# Side-chain swaps in a nanobody against the Thiodictyon ribonuclease P protein

The target is the ribonuclease P protein component from Thiodictyon: MGDAGQFKRVFAKPQRFDGGGFLVVARANGLGRARLGLAISKRCCSRAVDRNKLKRIARESFRARAQRLPAVDVVMLCAPKAKQLTNPELFSGLDRAWQKVLGKIWVDS

The starting nanobody, numbered sequentially along its chain, is: QVQLQESGGGSVQAGGSLRLSCVASGSGIIVNDMDWYRQAPGKQRELVAGIYSDGSTRYGDFVKGRFTISRDNAKNTVYLQMDSLKPEDTAVYYCAAEIRIRSPPYWEYWGHGTQVTVSS

A model of the two together, with the target as the first chain:
Amino acid sequence: MGDAGQFKRVFAKPQRFDGGGFLVVARANGLGRARLGLAISKRCCSRAVDRNKLKRIARESFRARAQRLPAVDVVMLCAPKAKQLTNPELFSGLDRAWQKVLGKIWVDS
Amino acid sequence: QVQLQESGGGSVQAGGSLRLSCVASGSGIIVNDMDWYRQAPGKQRELVAGIYSDGSTRYGDFVKGRFTISRDNAKNTVYLQMDSLKPEDTAVYYCAAEIRIRSPPYWEYWGHGTQVTVSS
């Protein structure tokens, strides 16, 4: 019995979501749980300390809601403006992306 | 395929020491960052220590110099030396790692956990 109340579009292909300082790419996975992948490149963010900060924020944001997310593989990439954002702004961007992910119906392929 | 296996947990008296190990295994894996987390009954999972691929480290505030994280990249192994243990350190300790096979992304993997019990 579904609790969502309403079904939306079925997505089998990767979908992109604006996460503020991150580009959030998600695809249904068939594993019964969400997974996090990180691809935060030196090209986007050249300093290791800054990349490590972004990775930590992505991990914390994902882990706080992983059990509520659909069964999707989520890849986090650094967006160019990430270096201009504060930690609260980085988290807020991810929060907005998660809401969009939760608003969709995912079908694994 | 890819597995993380913790070892070294057990029971110890307050003030004692334990050394945890975690080995990442799998054909053709490249292991990036490795972390230790812990979870006590009824509490949220929390970071104990992390070590990045460049060797830099991070510790949870509660550690206060009592624990040391290290890694052996040749063995894809992370260690947690735990000294001056307190009863409040009692928890299941989990290994986590970023792992890829050929190219990005690095996917997050978790071990099954090892129990640490500190008696007063």
């Amino acid at each position: 019995m579904g609790d969502a109340g309403q079904f939306k579009r079925v997505f089998a292909k990767p979908q992109r979501f604006d996460g503020g300082g991150f580009l959030v790419v998600a695809r249904a996975n068939g594993l019964g749980r969400a997974r996090l992948g990180l691809a935060i490149s030196k090209r986007c963010c050249s300093r290791a300390v800054d990349r490590n900060k972004l990775k930590r924020i992505a991990r914390e944001s994902f882990r706080a809601r992983a059990q509520r997310l659909p069964a999707v593989d989520v890849v986090m990439l650094c967006a160019p403006k990430a270096k201009q954002l504060t930690n609260p702004e980085l988290f807020s961007g991810l929060d907005r992306a998660w809401q969009k992910v939760l608003g969709k119906i995912w079908v694994d392929s | 395929q890819v597995q993380l296996q913790e070892s070294g947990g057990g029971s110890v008296q307050a003030g004692g020491s334990l050394r945890l190990s975690c080995v990442a295994s799998g054909s053709g894996i490249i292991v990036n960052d490795m972390d230790w987390y812990r979870q006590a009954p009824g509490k949220q999972r929390e970071l104990v220590a992390g070590i990045y691929s460049d060797g830099s480290t991070r510790y949870g505030d509660f550690v206060k110099g009592r624990f040391t994280i290290s890694r052996d990249n040749a063995k894809n192994t992370v260690y947690l030396q735990m000294d001056s243990l307190k009863p409040e350190d009692t928890a299941v300790y989990y290994c986590a790692a970023e792992i890829r096979i050929r190219s990005p992304p690095y996917w997050e993997y978790w071990g099954h956990g090892t129990q640490v019990t500190v008696s007063s």

Nothing here is measured at the bench: the structures are predicted, and each outcome is judged by how the prediction model scores the interface.

1. Asp33→Glu, in the nanobody's CDR1, ranks far lower than the starting design, which remains the template. Asp33 forms salt bridges with the target's Lys55 and Arg59, on one helix, while the glutamate version has no reliable docked position. The charge is unchanged, so the extra methylene probably carries the carboxylate beyond the spot where it meets both partners.

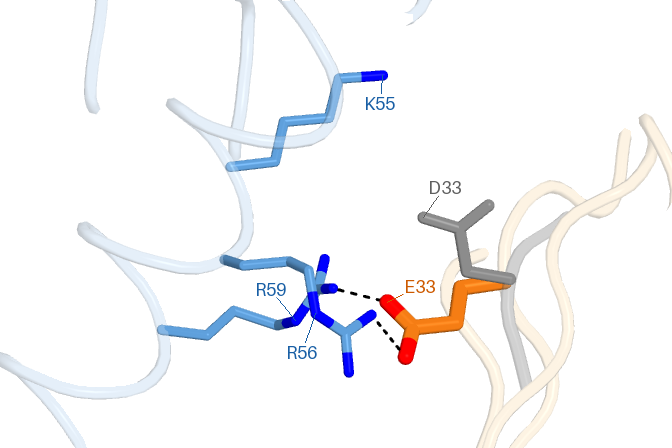
Asp33→Glu is shown with the old side chain in gray, the new one in orange, and target Lys55, Arg56 and Arg59 in blue. Only one of the repeated predictions is pictured each time, with dashes for its possible hydrogen bonds; some don't hold up in repeat predictions, and the text doesn't count them.

2. With Tyr52→Leu in CDR2, predicted affinity decreases sharply. The tyrosine rests against the target's Asn52, and with leucine the model cannot place the nanobody with confidence. A shorter, branched side chain may be a poor substitute for a flat ring and hydroxyl on this polar surface.

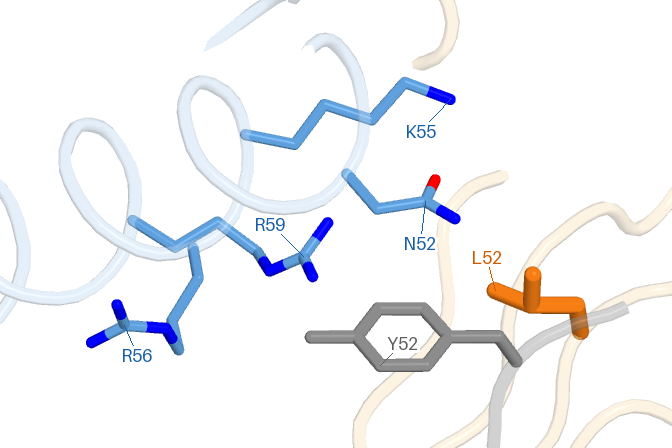
Tyr52→Leu is shown beside target Asn52, Lys55, Arg56 and Arg59.

3. Combining Arg58→Tyr in CDR2 with Tyr106→Phe and Trp107→Tyr in CDR3 gives a design far inferior by the score. In the template, Arg58 lies against the like-charged target Arg56, Tyr106 makes a main-chain hydrogen bond with target Leu38, and Trp107 covers target Arg35, Leu36, Gly37, Asp73 and Val75. The variant has no dependable pose. Shrinking the tryptophan is a plausible cause, but the swaps are not tested separately.

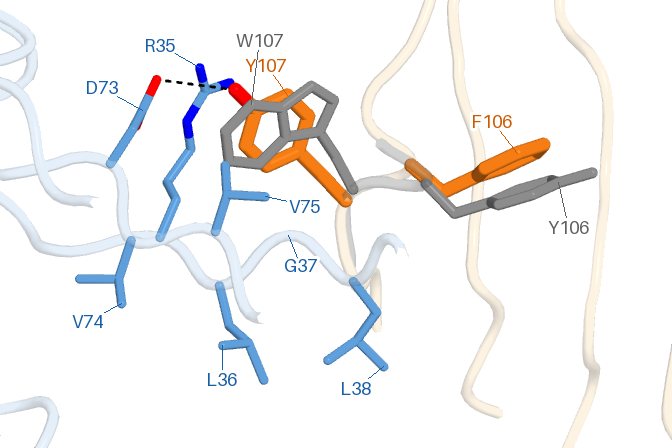
Trp107→Tyr and Tyr106→Phe appear with target Arg35 to Leu38 and Asp73 to Val75.

4. Ser56→His and Arg58→Phe in CDR2, together with Tyr106→Phe, rank higher, and this design becomes the template. Neither His56 nor Phe58 holds a consistent target contact, and Phe106 keeps the main-chain bond to target Leu38. The gains are elsewhere: binder Asp35 forms a salt bridge with target Arg56, binder Tyr52 settles against that arginine, and binder Asp33 lies against target Arg59. Removing a positive charge next to Arg56 may allow this, though no single swap can take the credit.

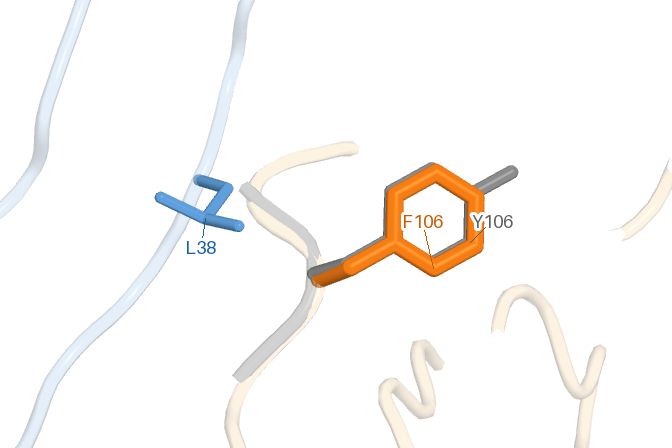
Tyr106→Phe is drawn next to target Leu38.

5. Predicted affinity decreases steeply with Gly50→Glu in CDR2. The glycine only grazes target Arg56, and the variant yields no trustworthy complex. An acid near an arginine looks attractive, but there may be too little room for it in the template's binding arrangement.

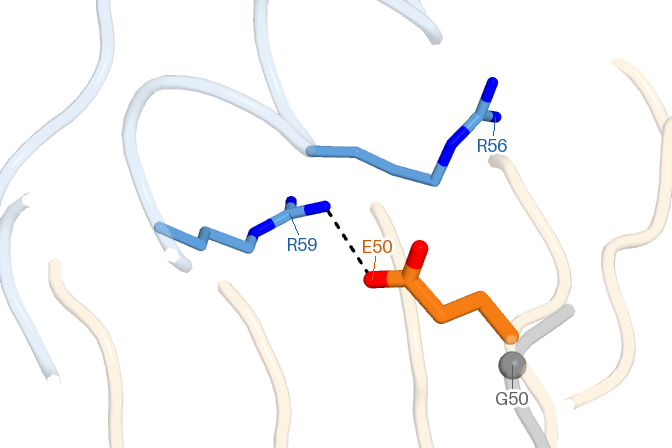
Gly50→Glu is shown near target Arg56 and Arg59.

6. Gly50→Glu returns alongside His56→Ser and the CDR3 swap Pro105→Asn, and the design ranks far lower. The nanobody docks differently, with Glu50 touching target Arg56 and pairing with Arg59, and Ser56 hydrogen bonding to target Asn52. Position 105 leaves target Gly37, Leu38 and Val75 for Phe7. Binder Phe106 loses its main-chain bond, and binder Asp35 its salt bridge. The new polar contacts apparently cannot make up for those given up.

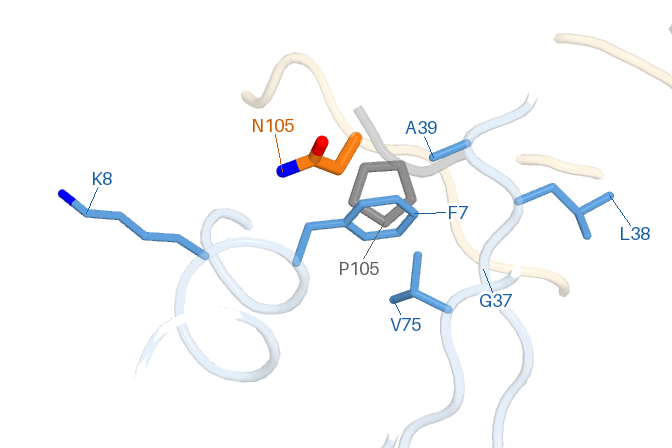
Pro105→Asn appears among target Phe7, Gly37, Leu38 and Val75.

7. Glu108→Asp in CDR3 is inferior to the template by the score. The main-chain hydrogen bond to target Leu36 survives. Elsewhere, binder Tyr52 loses its hydrogen bond and packing with target Arg56, while binder Phe58 meets that arginine and binder Asp35 gains a salt bridge to target Arg59. These mixed changes do not clearly explain why the shorter acid fares worse.

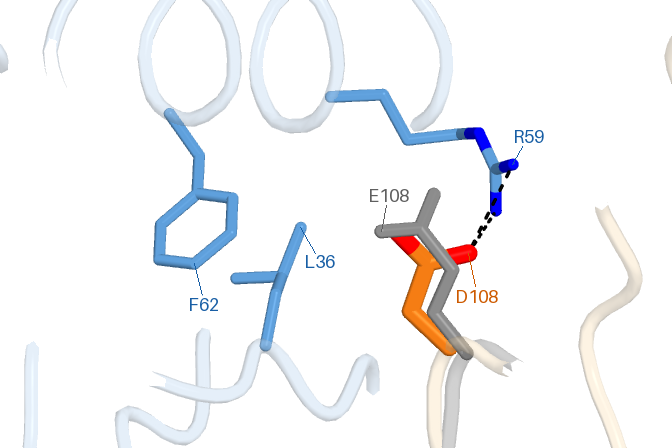
Glu108→Asp is shown with target Leu36, Arg59 and Phe62.

8. On its own, Pro105→Asn ranks far lower. Proline fits against target Gly37, Leu38 and Val75, and with asparagine the docking becomes uncertain. This nonpolar patch likely suits a compact ring that also stiffens the loop. The swap could by itself account for the drop in design 6.

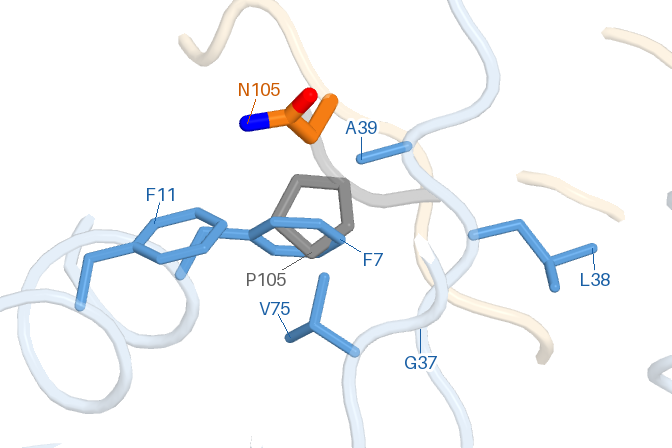
Pro105→Asn is drawn with target Phe7, Phe11, Gly37, Leu38, Ala39 and Val75.

9. Gly28→Asn in CDR1, Pro105→Tyr and Phe106→Pro together decrease predicted affinity greatly. Gly28 has no lasting target contact, whereas the other two positions lie along the target strand carrying Leu38. No convincing pose emerges. Tyrosine may be too bulky at 105, and proline at 106 has no amide hydrogen to offer for backbone pairing, so either could be responsible.

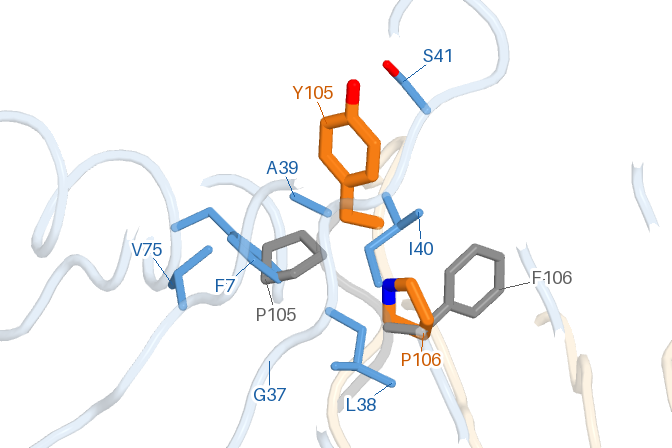
Pro105→Tyr and Phe106→Pro appear beside target Phe7, Gly37 to Ser41, and Val75.

10. Trp107→Arg is far inferior by the score. The indole spans target Arg35, Leu36, Gly37, Asp73 and Val75, and the arginine variant cannot be placed reliably. Although arginine might pair with Asp73, it probably sacrifices too much flat packing surface while bringing positive charge close to Arg35.

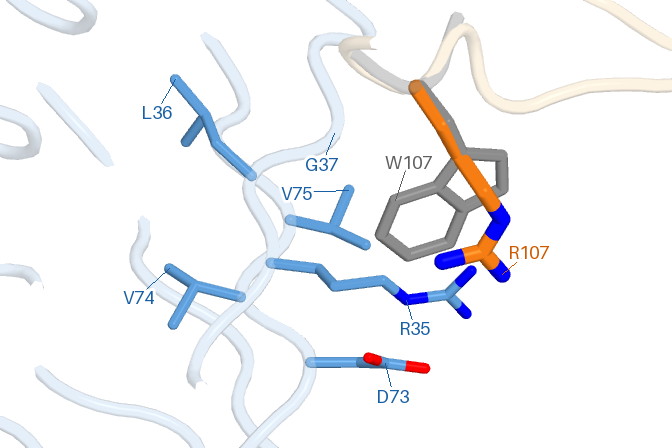
Trp107→Arg is laid onto the earlier design's pose, with target Arg35 to Gly37 and Asp73 to Val75.

11. A design carrying Asn32→Trp in CDR1 plus Glu98→Phe and Glu108→Tyr in CDR3 ranks much lower. In the template, Asn32 brushes target Lys55, Glu98 forms a salt bridge with target Arg59, and Glu108 pairs its backbone with target Leu36. The variant's pose is too uncertain to read. Adding three large rings while removing two acids may fit this basic surface badly, but the blame cannot be divided.

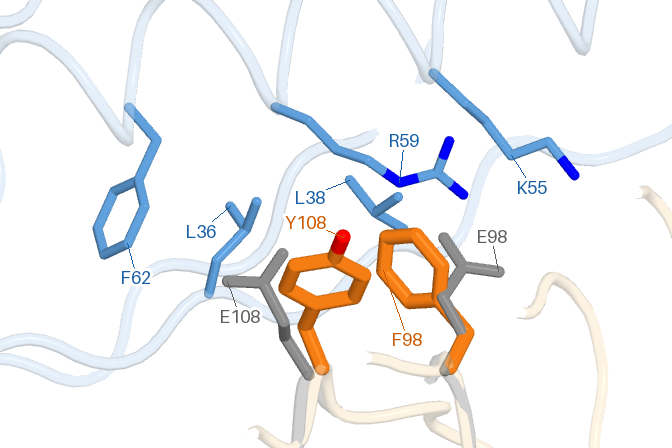
Glu98→Phe and Glu108→Tyr are overlaid on the earlier pose, near target Leu36, Leu38, Lys55, Arg59 and Phe62.

12. Predicted affinity decreases sharply with Asp33→Thr, Asp54→Gly and Glu98→Tyr, one swap in each CDR. They remove the charges that link Asp33 to target Lys55 and Arg59 and Glu98 to target Arg59, along with an acid that skims target Ala48 and Asn52. The model finds no firm placement. Losing so much negative charge opposite a basic helix is a likely reason, though it says little about each swap alone.

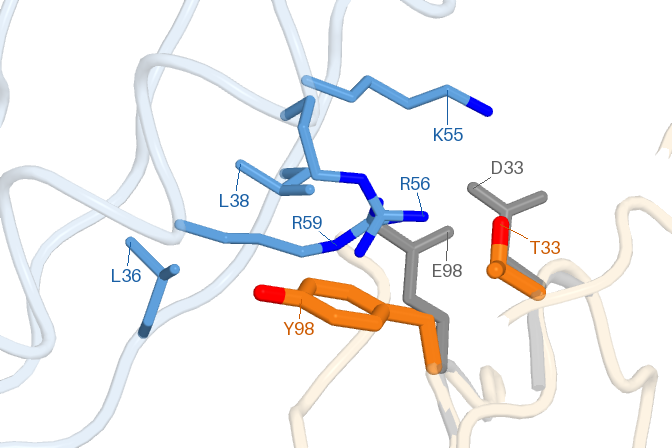
Glu98→Tyr and Asp33→Thr are superimposed on the earlier pose, with target Leu36, Leu38, Lys55, Arg56 and Arg59.

13. Asp35→Gln in CDR1, Gly50→Pro and Pro105→Phe rank far below the template. Gln35 gives up the salt bridge to target Arg56 and only just reaches Arg59 and Arg63, while Pro50 makes no persistent contact. Phe105 lies against target Phe7, Phe11 and Ala39 instead of the proline's patch. The nanobody shifts and its Tyr52 lets go of target Arg56, suggesting that the new hydrophobic contacts come at the expense of the overall fit.

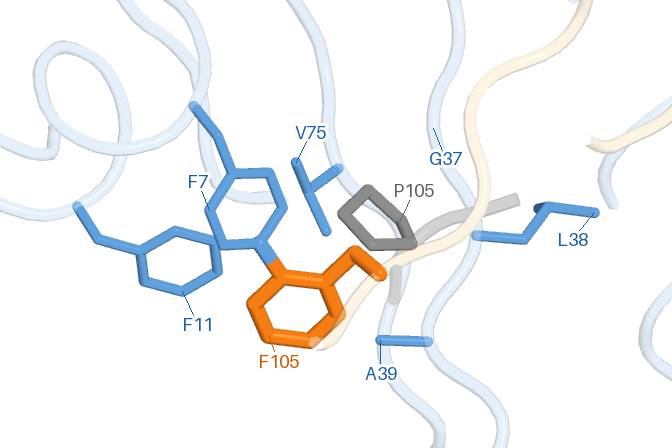
Pro105→Phe is shown among target Phe7, Phe11, Gly37, Leu38, Ala39 and Val75.

14. The combination of Tyr52→Leu, Phe58→Thr and Phe106→Tyr is much inferior by the score. Leu52 still meets target Asn52 but loses the tyrosine's packing and hydrogen bond with target Arg56. Thr58 makes only glancing contacts, and Tyr106 retains the backbone bond. Binder Asp35 and Glu98 gain salt bridges, but Asp33 loses its hold on target Arg59. Given design 2, the leucine is the leading suspect.

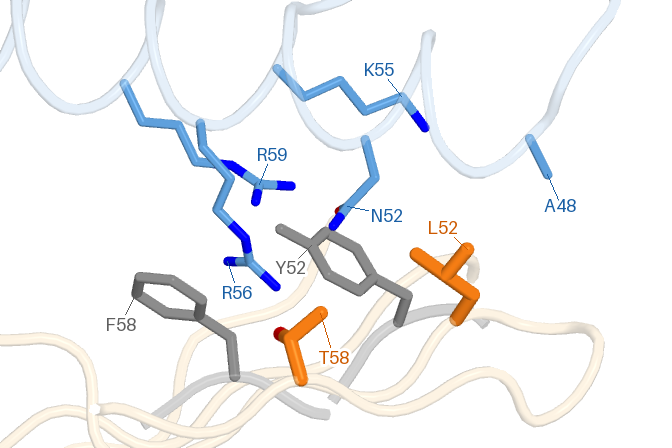
Tyr52→Leu and Phe58→Thr appear with target Ala48, Asn52, Lys55, Arg56 and Arg59.

15. With Asp35→Phe, predicted affinity decreases. A salt bridge to target Arg56 is exchanged for ring contact with target Arg59. Binder Asp33 no longer rests against Arg59, although binder Phe58 now touches target Arg56. Charge pairing seems to be worth more than added surface at position 35.

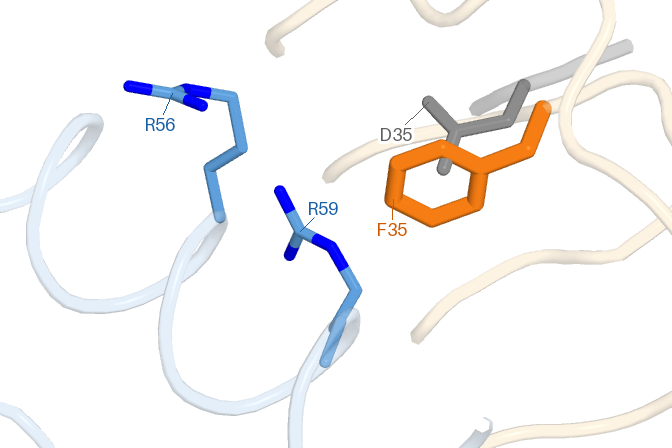
Asp35→Phe is drawn beside target Arg56 and Arg59.

16. Glu98→Tyr alone ranks higher and becomes the template. The salt bridge to target Arg59 gives way to a ring lying against both Leu38 and Arg59. Binder Asp35 switches from target Arg56 to Arg59, binder Asn32 gains a hydrogen bond to target Lys55, and binder Tyr52 leaves Arg56 to bond with the backbone of target Asn52. The acid at 98 is probably dispensable because Asp33 and Asp35 can satisfy the arginine. Design 12 carries the same tyrosine without Asp33 or Asp54, which may explain its different result.

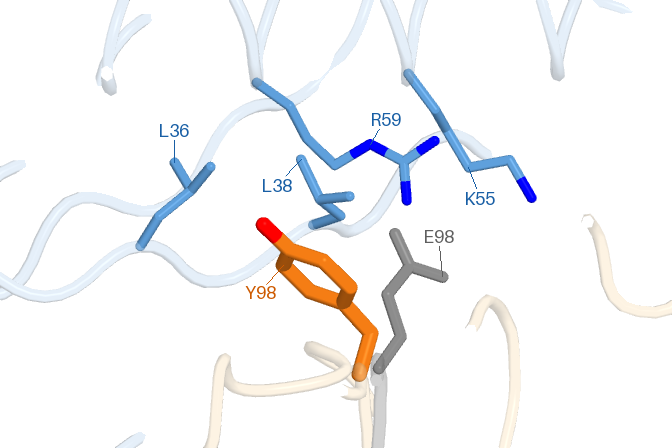
Glu98→Tyr is shown with target Leu36, Leu38, Lys55 and Arg59.

17. His56→Ser leaves the ranking essentially unchanged, and the template keeps histidine. His56 has no regular target partner, while serine lightly touches target Asn52, and binder Glu108 gains some packing against target Leu36. Position 56 appears to matter little in this background, at least between these two residues.

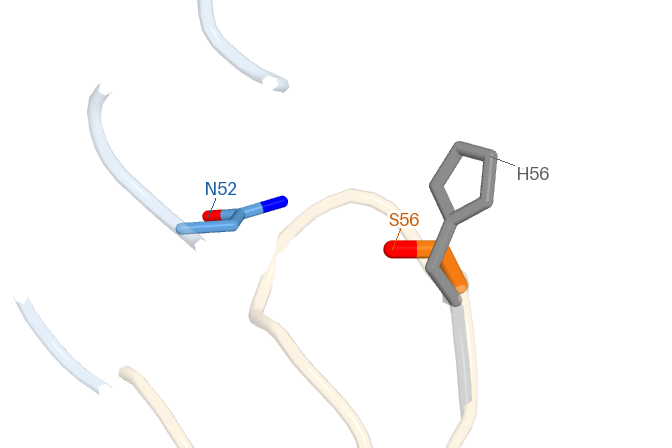
His56→Ser is drawn near target Asn52.

Design 16 is the best overall, carrying Ser56→His, Arg58→Phe, Glu98→Tyr and Tyr106→Phe. It ranks far higher than the starting nanobody, and its interface is predicted with moderate confidence.

Its sequence is: QVQLQESGGGSVQAGGSLRLSCVASGSGIIVNDMDWYRQAPGKQRELVAGIYSDGHTFYGDFVKGRFTISRDNAKNTVYLQMDSLKPEDTAVYYCAAYIRIRSPPFWEYWGHGTQVTVSS

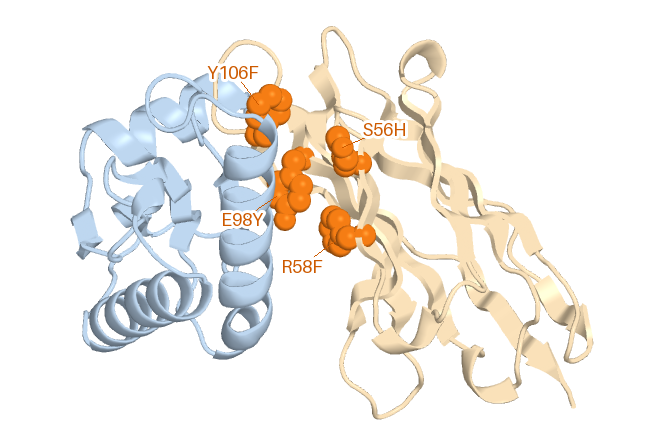
The final complex is shown with the target in pale blue, the binder in pale orange, and side chains that differ from the start as orange spheres.

Opposite the target's basic helix, the predictions favor short acids accompanied by aromatic rings. Binder Asp33 pairs with target Lys55 and Arg59, and binder Asp35 also engages Arg59. Tyrosine is preferred at binder position 52, against target Asn52, and at 98, against target Leu38 and Arg59. Binder Asn32 and Asp54 add hydrogen bonds to the helix. An uncharged residue at binder position 58, where the final phenylalanine meets target Arg56, may also help, although that swap is never isolated.

Along the target's strands, the predictions favor a compact proline at binder position 105 and a broad tryptophan at 107, with the backbones of 106 and 108 bonded to target Leu38 and Leu36. Phenylalanine and tyrosine both keep the bond at 106, and glutamate outranks aspartate at 108. They disfavor lengthening the binder's Asp33, trading Asp35 for a ring, replacing Tyr52 with leucine, putting glutamate at Gly50, and disturbing Pro105 or Trp107. New contacts that come with a shifted pose do not make up for the ones they displace.